Student: The target is the ribonuclease P protein component from Alphaproteobacteria: MNLERIVKTKDYSRISKNSRKLHSRSFLILYNLLMEDDLLKVGFTVSKRVGNAVKRNYCKRLIRVITKEIIKENKFKPAEIIVIVRPSFIKEKYINLKNEFVKGLENLR

The starting antibody Fv, numbered sequentially along each chain, is: VH: EVQLVESGGGLVKPGGSLKLSCAASGFTISDHGMSWVRQTPEKRLELVAHIQKYGGDTYYPDTVKGRFTISRDNAKNTLYLQMSSLKSEDTAMYYCTRGPGTGTDKGYWGQGTTLTVSS VL: DIVMTQSHKFMSTSVGDRVSITCKASQDISNYLAWYQQRPGQSPKLLIYSASNRYTGVPDRFTGSGSGTDFTFTISSVQAEDLAVYYCQQRYGTTATFGGGTKLEIK

Modelled complex:
């Protein structure tokens, strides 16, 4: 599965306005399914409620690592997504975050 | 050489049912998203069914939802469109398409098969 | 649903001319847009994917541009074999929709 990053502010805004939402304990996922095979476009946002810049940067690095790992191990529906890291994320063990994220991506509809 | 060959079209009365087939060769249909697209007598194009390669999830526009079902038999390398509760507005040429995938792997259409829904 | 509008149903041109066909989306679809050519008696053929990328084997005279809501398909020097209907298709989401088509006629 091909992984691409969402980098443009315009694309974050577009997806935020015109997307479906999936809620879980550690993540809010805004998404649109795509017709293109094998494509996942991913952007990341960390909620300000997570903490200061040091904590938010740690969460960003961690979710990027988790994302790369699960894409190698799993096949998901093609989509463009924004992953919003919620405050409980920083308190969770790595394996629990990984399993929660996989389950979330498997339930996109 | 990639080929898609549709069959099963014909004349059906309103309310009737018909199943279209699309035989694929030169590739494995489970490796690609697949679709049915129809062209009306007015030359309008409409995607009426899509099946994703992973998980086999299916998608339909509201115009046919609940009446049409896309499926595939990977052992036979064949795509199907089961149509029921047919209406006169379903009259069209029906094309089997290999769905647009990533980047450079695009755009195979069959020759089409004609459905006519008439009293 | 995302409505795709091609404002001109017909366009008349001459061999060697430059022609542009427009397509507007009812919402921002990024670059998830395709262009198809349908010659008389044939099935549609994909020419352009992702708004601006030519499919393998498509001549250089065919180009696509735009993103968001406004898209343009251009033939830089029309050839006689370019007599066809041209369709745009949005590929954003799970229910792709087509424009109404633009028929190119060669004088």
């Amino acid at each position: 599965m091909n992984l691409e990053r969402i980098v443009k502010t315009k694309d974050y805004s577009r997806i935020s306005k015109n997307s479906r939402k999936l809620h879980s304990r550690s993540f809010l996922i805004l998404y649109n399914l795509l017709m293109e095979d094998d494509l996942l476009k991913v952007g990341f946002t960390v909620s300000k409620r997570v903490g200061n810049a040091v904590k938010r940067n740690y969460c960003k690095r961690l979710i990027r690592v988790i994302t790369k790992e699960i894409i190698k191990e799993n096949k998901f529906k093609p989509a463009e997504i924004i992953v919003i890291v919620r405050p409980s994320f920083i308190k969770e063990k790595y394996i629990n975050l990984k399993n929660e994220f996989v389950k979330g991506l498997e339930n996109l509809r | 050489e990639v080929q898609l060959v549709e069959s099963g079209g014909g004349l059906v009365k309103p309310g009737g049912s018909l199943k279209l087939s699309c035989a694929a060769s030169g590739f494995t249909i489970s490796d690609h998203g697949m679709s049915w697209v129809r062209q009306t007598p007015e030359k309008r194009l409409e995607l009426v069914a899509h099946i994703q390669k992973y998980g086999g999830d299916t998608y339909y526009p509201d115009t046919v939802k609940g009446r049409f079902t896309i499926s595939r038999d990977n052992a036979k390398n064949t795509l199907y469109l089961q149509m029921s509760s047919l209406k006169s507005e379903d009259t069209a040429m029906y094309y089997c398409t290999r769905g647009p995938g990533t980047g450079t792997d695009k755009g195979y259409w069959g020759q089409g098969t004609t459905l006519t829904v008439s009293s | 649903d995302i409505v795709m509008t091609q404002s001109h149903k017909f366009m008349s041109t001459s061999v060697g001319d430059r022609v542009s066909i427009t397509c507007k989306a009812s919402q921002d679809i990024s670059n998830y847009l395709a262009w198809y050519q349908q010659r008389p008696g044939q099935s549609p053929k994909l020419l352009i994917y992702s708004a601006s990328n030519r499919y393998t084997g498509v001549p250089d005279r065919f180009t696509g541009s735009g993103s968001g809501t406004d898209f343009t398909f251009t033939i830089s020097s029309v050839q006689a074999e370019d007599l066809a209907v041209y369709y745009c298709q949005q590929r954003y989401g799970t229910t792709a929709t087509f424009g109404g088509g633009t028929k190119l006629e060669i004088k």

Tutor: All structures and binding effects here are predictions from modelled interfaces, not measurements.

Student: What does heavy-chain T102R do in CDR-H3?

Tutor: Predicted affinity stays about the same. Threonine only grazes target N2, E36, D37 and L39, whereas arginine packs against E4 and L39 and forms salt bridges with E4 and E36. It also approaches the positive target K41, and light-chain Y92 stops packing on target E80. These costs may cancel the gains.

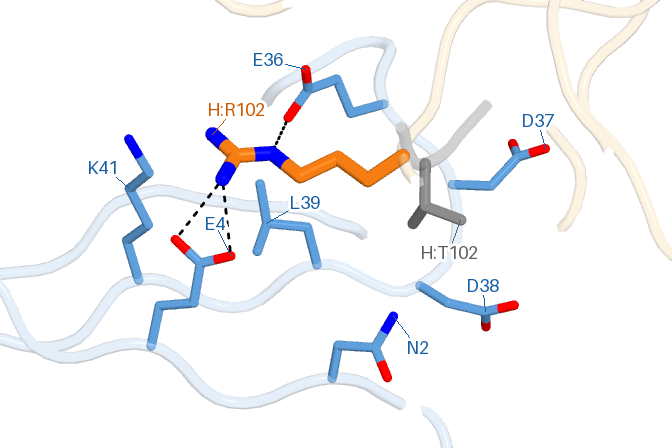
Heavy-chain T102R near target E4, E36, L39 and K41, with the old side chain gray, the new one orange and target residues blue. Each close-up shows one of several predicted models, with close polar atoms joined by dashes; the text goes by what most predictions agree on, which may be fewer bonds.

Student: And heavy-chain P100A, in the same loop?

Tutor: It comes out level in the prediction. Proline and alanine both just brush target E36, so the proline ring seems to contribute little here.

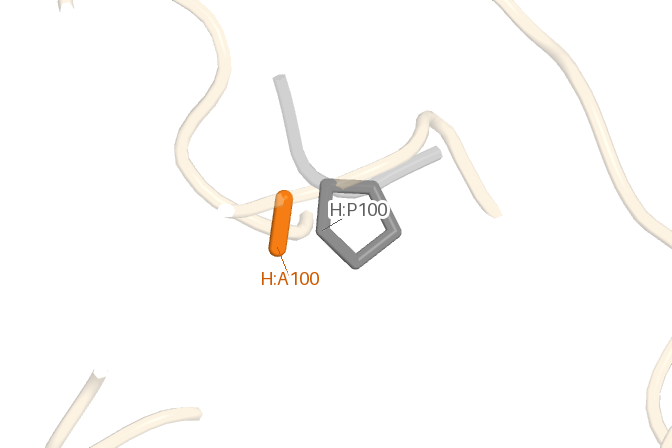
Heavy-chain P100A, with no target residue close enough to be drawn.

Student: What about heavy-chain Y54V/D57S in CDR-H2?

Tutor: The pair leaves predicted affinity essentially unchanged. Y54 hydrogen-bonds to target D38 and packs on D38 and K75; valine instead rests against K75 and F76. Serine turns D57's salt bridge with target K77 into a hydrogen bond, and light-chain Y92 loses its packing on target E80. The replacement contacts may compensate, though neither mutation is tested alone.

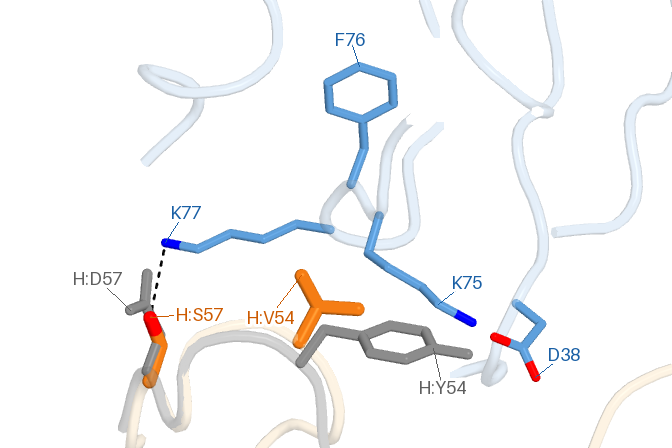
Heavy-chain Y54V/D57S beside target D38, K75, F76 and K77.

Student: Suppose heavy-chain P100D is combined with light-chain Y32K in CDR-L1?

Tutor: Predicted affinity decreases sharply. Light-chain Y32 packs on target L34 and K41 and hydrogen-bonds to K41 and E80. Lysine trades this for salt bridges with target E4 and E36, while heavy-chain D100 finds no stable partner. The pose shifts, giving the heavy chain new contacts along target L34 to E36 but pulling light-chain D28 and S30 off target R14. Losing the tyrosine could be responsible, as could placing aspartate near an acidic loop; this trial cannot separate them.

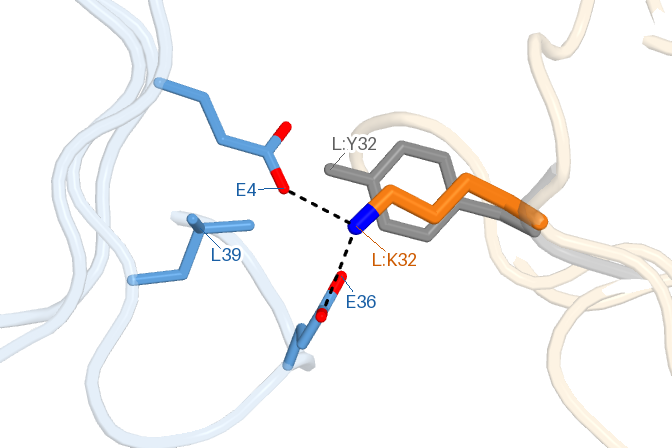
Light-chain Y32K near target E4, E36 and L39, with the old binder laid onto the new pose.

Student: How does heavy-chain T102K fare?

Tutor: The prediction puts it even with the template, still the starting design. Lysine replaces threonine's faint contacts with a salt bridge to target E4. As with arginine, there is no net benefit, perhaps because pairing charges means giving up favorable interactions with water.

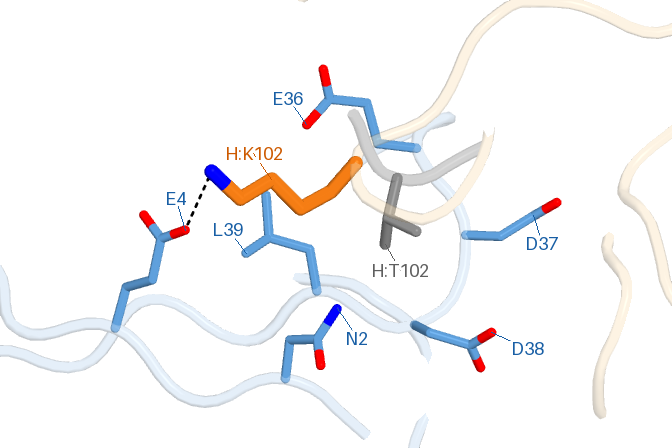
Heavy-chain T102K near target N2, E4, E36, D37, D38 and L39.

Student: What happens with heavy-chain S35T in CDR-H1 and light-chain T95L in CDR-L3?

Tutor: Together they come out ahead in the prediction, and both enter the template. Heavy-chain residue 35 only skims target M35 before and after, and light-chain residue 95 has no lasting target contact in either form. Elsewhere, heavy-chain Q52 begins packing on target K77. The larger side chains might adjust the loops indirectly, but their own contacts don't explain the gain, and neither can be credited alone.

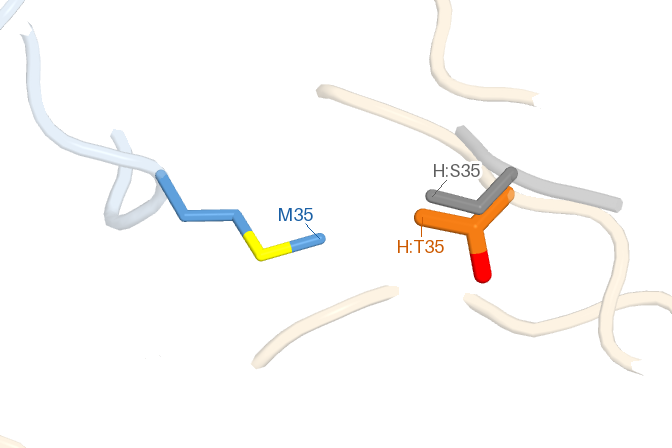
Heavy-chain S35T beside target M35.

Student: What does heavy-chain G101T do in CDR-H3?

Tutor: There is no appreciable change in predicted affinity. Glycine lies just within reach of target E36, and threonine packs on D37. The added contact may be offset by the backbone freedom lost with glycine.

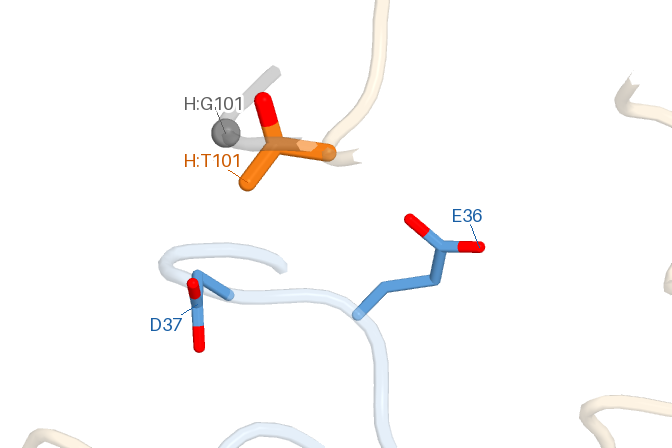
Heavy-chain G101T beside target E36 and D37.

Student: And light-chain Y92D in CDR-L3?

Tutor: That falls far behind in the prediction. Tyrosine packs on target N32, L34 and E80 and hydrogen-bonds to R14, N32 and E80. With aspartate, no reliable pose emerges, so its contacts cannot be read. Plausibly, removing the ring leaves a gap while adding a negative charge that target E80 repels.

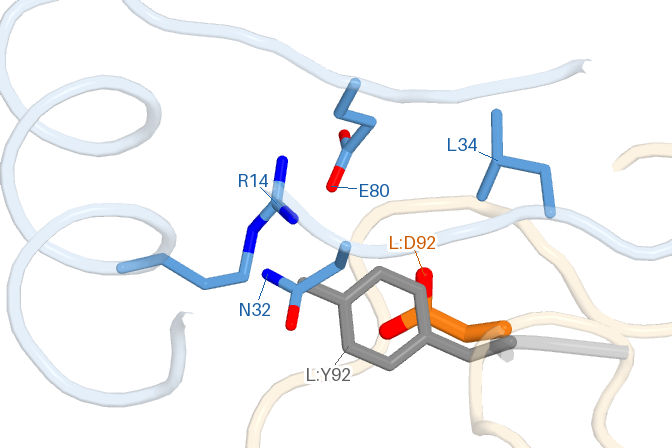
Light-chain Y92D laid onto the earlier design's pose, near target R14, N32, L34 and E80.

Student: How about heavy-chain G33S in CDR-H1?

Tutor: Predicted affinity holds steady. Glycine already hydrogen-bonds to target D37 through its backbone, and serine also bonds to D37, so the mutation seems to add little that is new.

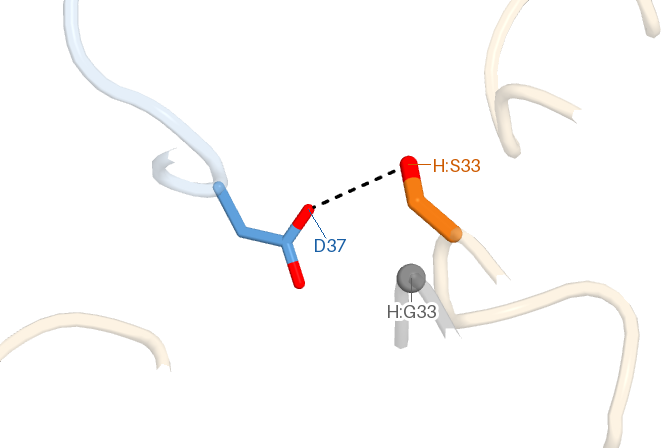
Heavy-chain G33S beside target D37.

Student: What does light-chain Y92F do?

Tutor: Predicted affinity increases, and the template takes on F92. Phenylalanine gives up tyrosine's hydrogen bonds and its packing on target L34 and E80, but still packs on N32. Meanwhile, heavy-chain P100 and K53 gain hydrogen bonds to the backbone of target D37, and K53 packs on P78. The polar links from heavy-chain K53 and Y54 to target D38 disappear, as does light-chain D28's salt bridge with target R14. Set beside Y92D, this suggests that the ring matters, while dropping the hydroxyl may let the antibody settle better against the D37 loop.

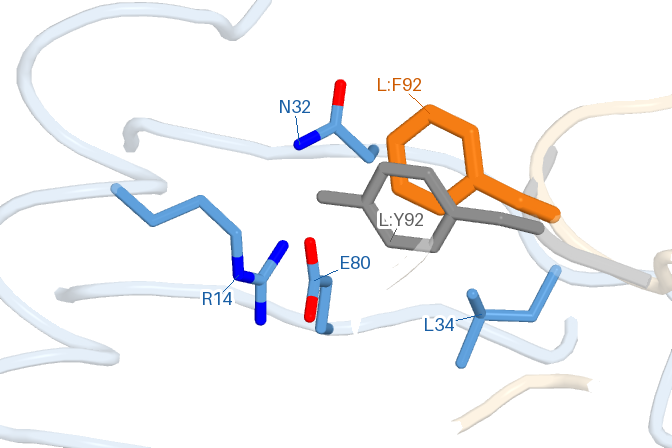
Light-chain Y92F near target R14, N32, L34 and E80.

Student: What about light-chain L33F in CDR-L1?

Tutor: It comes out ahead in the prediction and is carried forward. Leucine has no consistent target contact, phenylalanine hardly reaches target E36, and light-chain S30 stops packing on target R14. These contacts don't account for the result. This position usually faces into the antibody, so the ring may reshape the support beneath neighboring light-chain Y32.

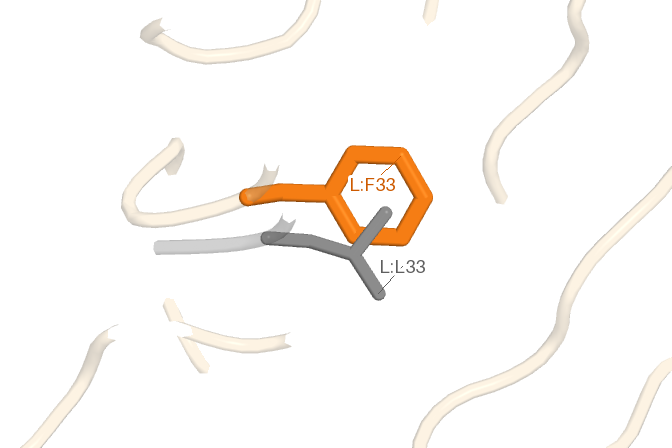
Light-chain L33F, with no target residue close enough to be drawn.

Student: How does heavy-chain G101T behave on this template?

Tutor: This time predicted affinity decreases. Glycine lightly borders target E36, D37 and D38, and threonine again packs on D37. But heavy-chain P100 loses its backbone bond with D37, and T102 loses hydrogen bonds to target N2 and D38. Salt bridges return from heavy-chain K53 to target D38 and light-chain D28 to target R14, apparently without compensating. A branched residue tolerated earlier seems to disrupt CDR-H3 now that the loop is closely engaged.

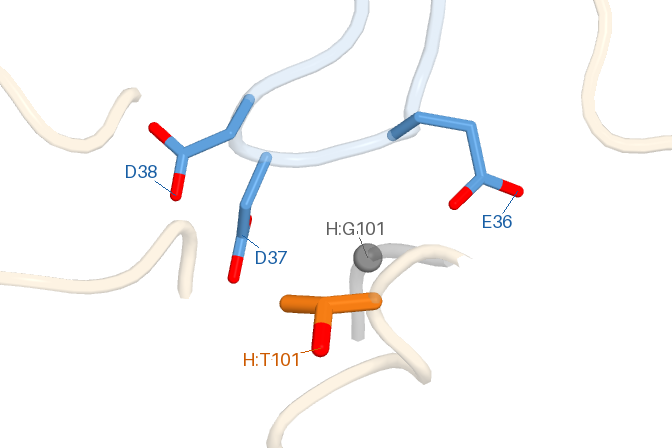
Heavy-chain G101T beside target E36, D37 and D38.

Student: And light-chain G93R in CDR-L3?

Tutor: The prediction places it far behind. Glycine forms backbone-to-backbone hydrogen bonds with target L33 and M35; arginine loses them and merely grazes N18, N32, L33 and M35. Heavy-chain H32, K53 and T102 also lose hydrogen bonds to target D37 and D38, although K53 regains packing and a salt bridge with D38. A side chain here probably keeps the backbones from meeting.

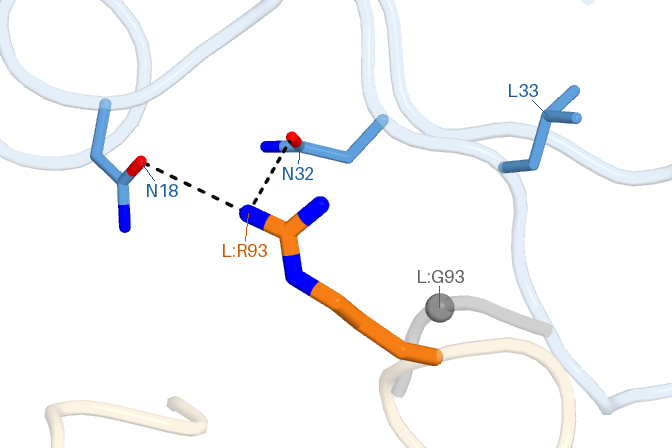
Light-chain G93R near target N18, N32 and L33.

Student: What happens with light-chain G93T?

Tutor: Again, predicted affinity decreases steeply. The same backbone bonds vanish, leaving only a faint touch on target M35. Neighboring light-chain R91 and F92 lose their packing on target E36 and N32, respectively. Heavy-chain T102 loses a hydrogen bond to target D38, while heavy-chain D31 gains a salt bridge with target K75. Since a small neutral residue also fares badly, the position probably needs glycine's compactness or backbone geometry.

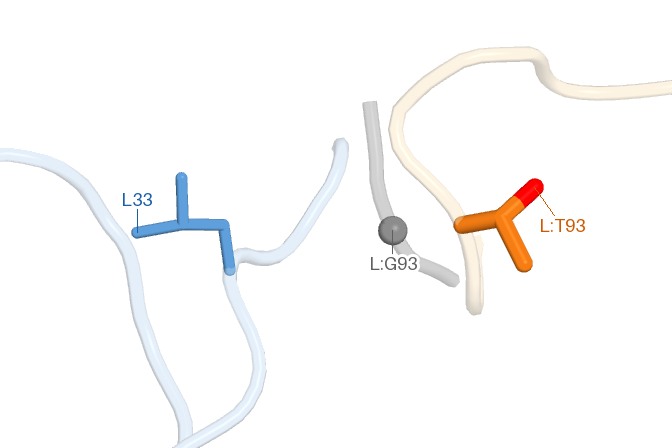
Light-chain G93T beside target L33.

Student: What does heavy-chain D57N do in CDR-H2?

Tutor: It comes out behind in the prediction. Aspartate forms a salt bridge with target K77, which neutral asparagine scarcely contacts. Heavy-chain H32, K53 and T102 lose hydrogen bonds to target D37 and D38. In exchange, heavy-chain K53 pairs with D38, and light-chain D28 and S67 engage target R14 and K10. Serine kept a hydrogen bond to K77 and was tolerated alongside Y54V on an earlier template, so holding K77 may matter more than the charge itself.

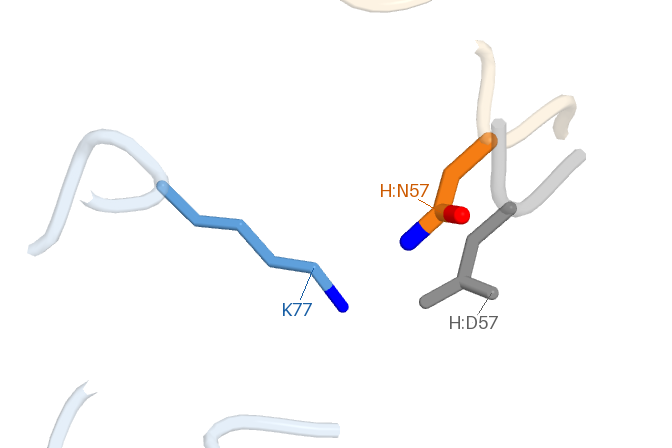
Heavy-chain D57N beside target K77.

Student: Which design is best overall?

Tutor: The one carrying heavy-chain S35T and light-chain L33F/Y92F/T95L, which comes out far ahead of the start in the prediction, with a confidently modelled interface: VH: EVQLVESGGGLVKPGGSLKLSCAASGFTISDHGMTWVRQTPEKRLELVAHIQKYGGDTYYPDTVKGRFTISRDNAKNTLYLQMSSLKSEDTAMYYCTRGPGTGTDKGYWGQGTTLTVSS VL: DIVMTQSHKFMSTSVGDRVSITCKASQDISNYFAWYQQRPGQSPKLLIYSASNRYTGVPDRFTGSGSGTDFTFTISSVQAEDLAVYYCQQRFGTLATFGGGTKLEIK

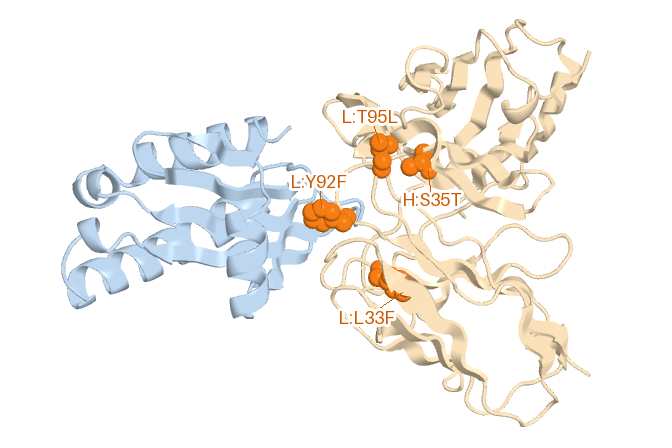
The whole final complex, with the target pale blue, the binder pale orange and side chains that differ from the start as orange spheres.

Student: What does this target want from a binder?

Tutor: The predictions favor a close fit along target N32 to D38, much of it through backbone hydrogen bonds. Light-chain G93 and R91 pair with the backbone around target L33 and M35, and R91 adds a salt bridge to E36. Heavy-chain H32, G33, K53, P100 and T102 hold target D37 and D38, with glycine preferred at heavy-chain 101.

Around that core, they favor aromatic rings: light-chain F92 against target N32 and L34, and light-chain Y32 against target L34, L39, K41 and E80. Heavy-chain H50 packs on target M35, and heavy-chain 57 needs a partner for target K77, here aspartate. Larger residues with little direct contact can also help, as light-chain F33 does.

The predictions argue against replacing light-chain G93, putting aspartate at light-chain 92, or combining light-chain Y32K with heavy-chain P100D. Above all, avoid trading the hydrogen bonds along the target's central loop for extra salt bridges.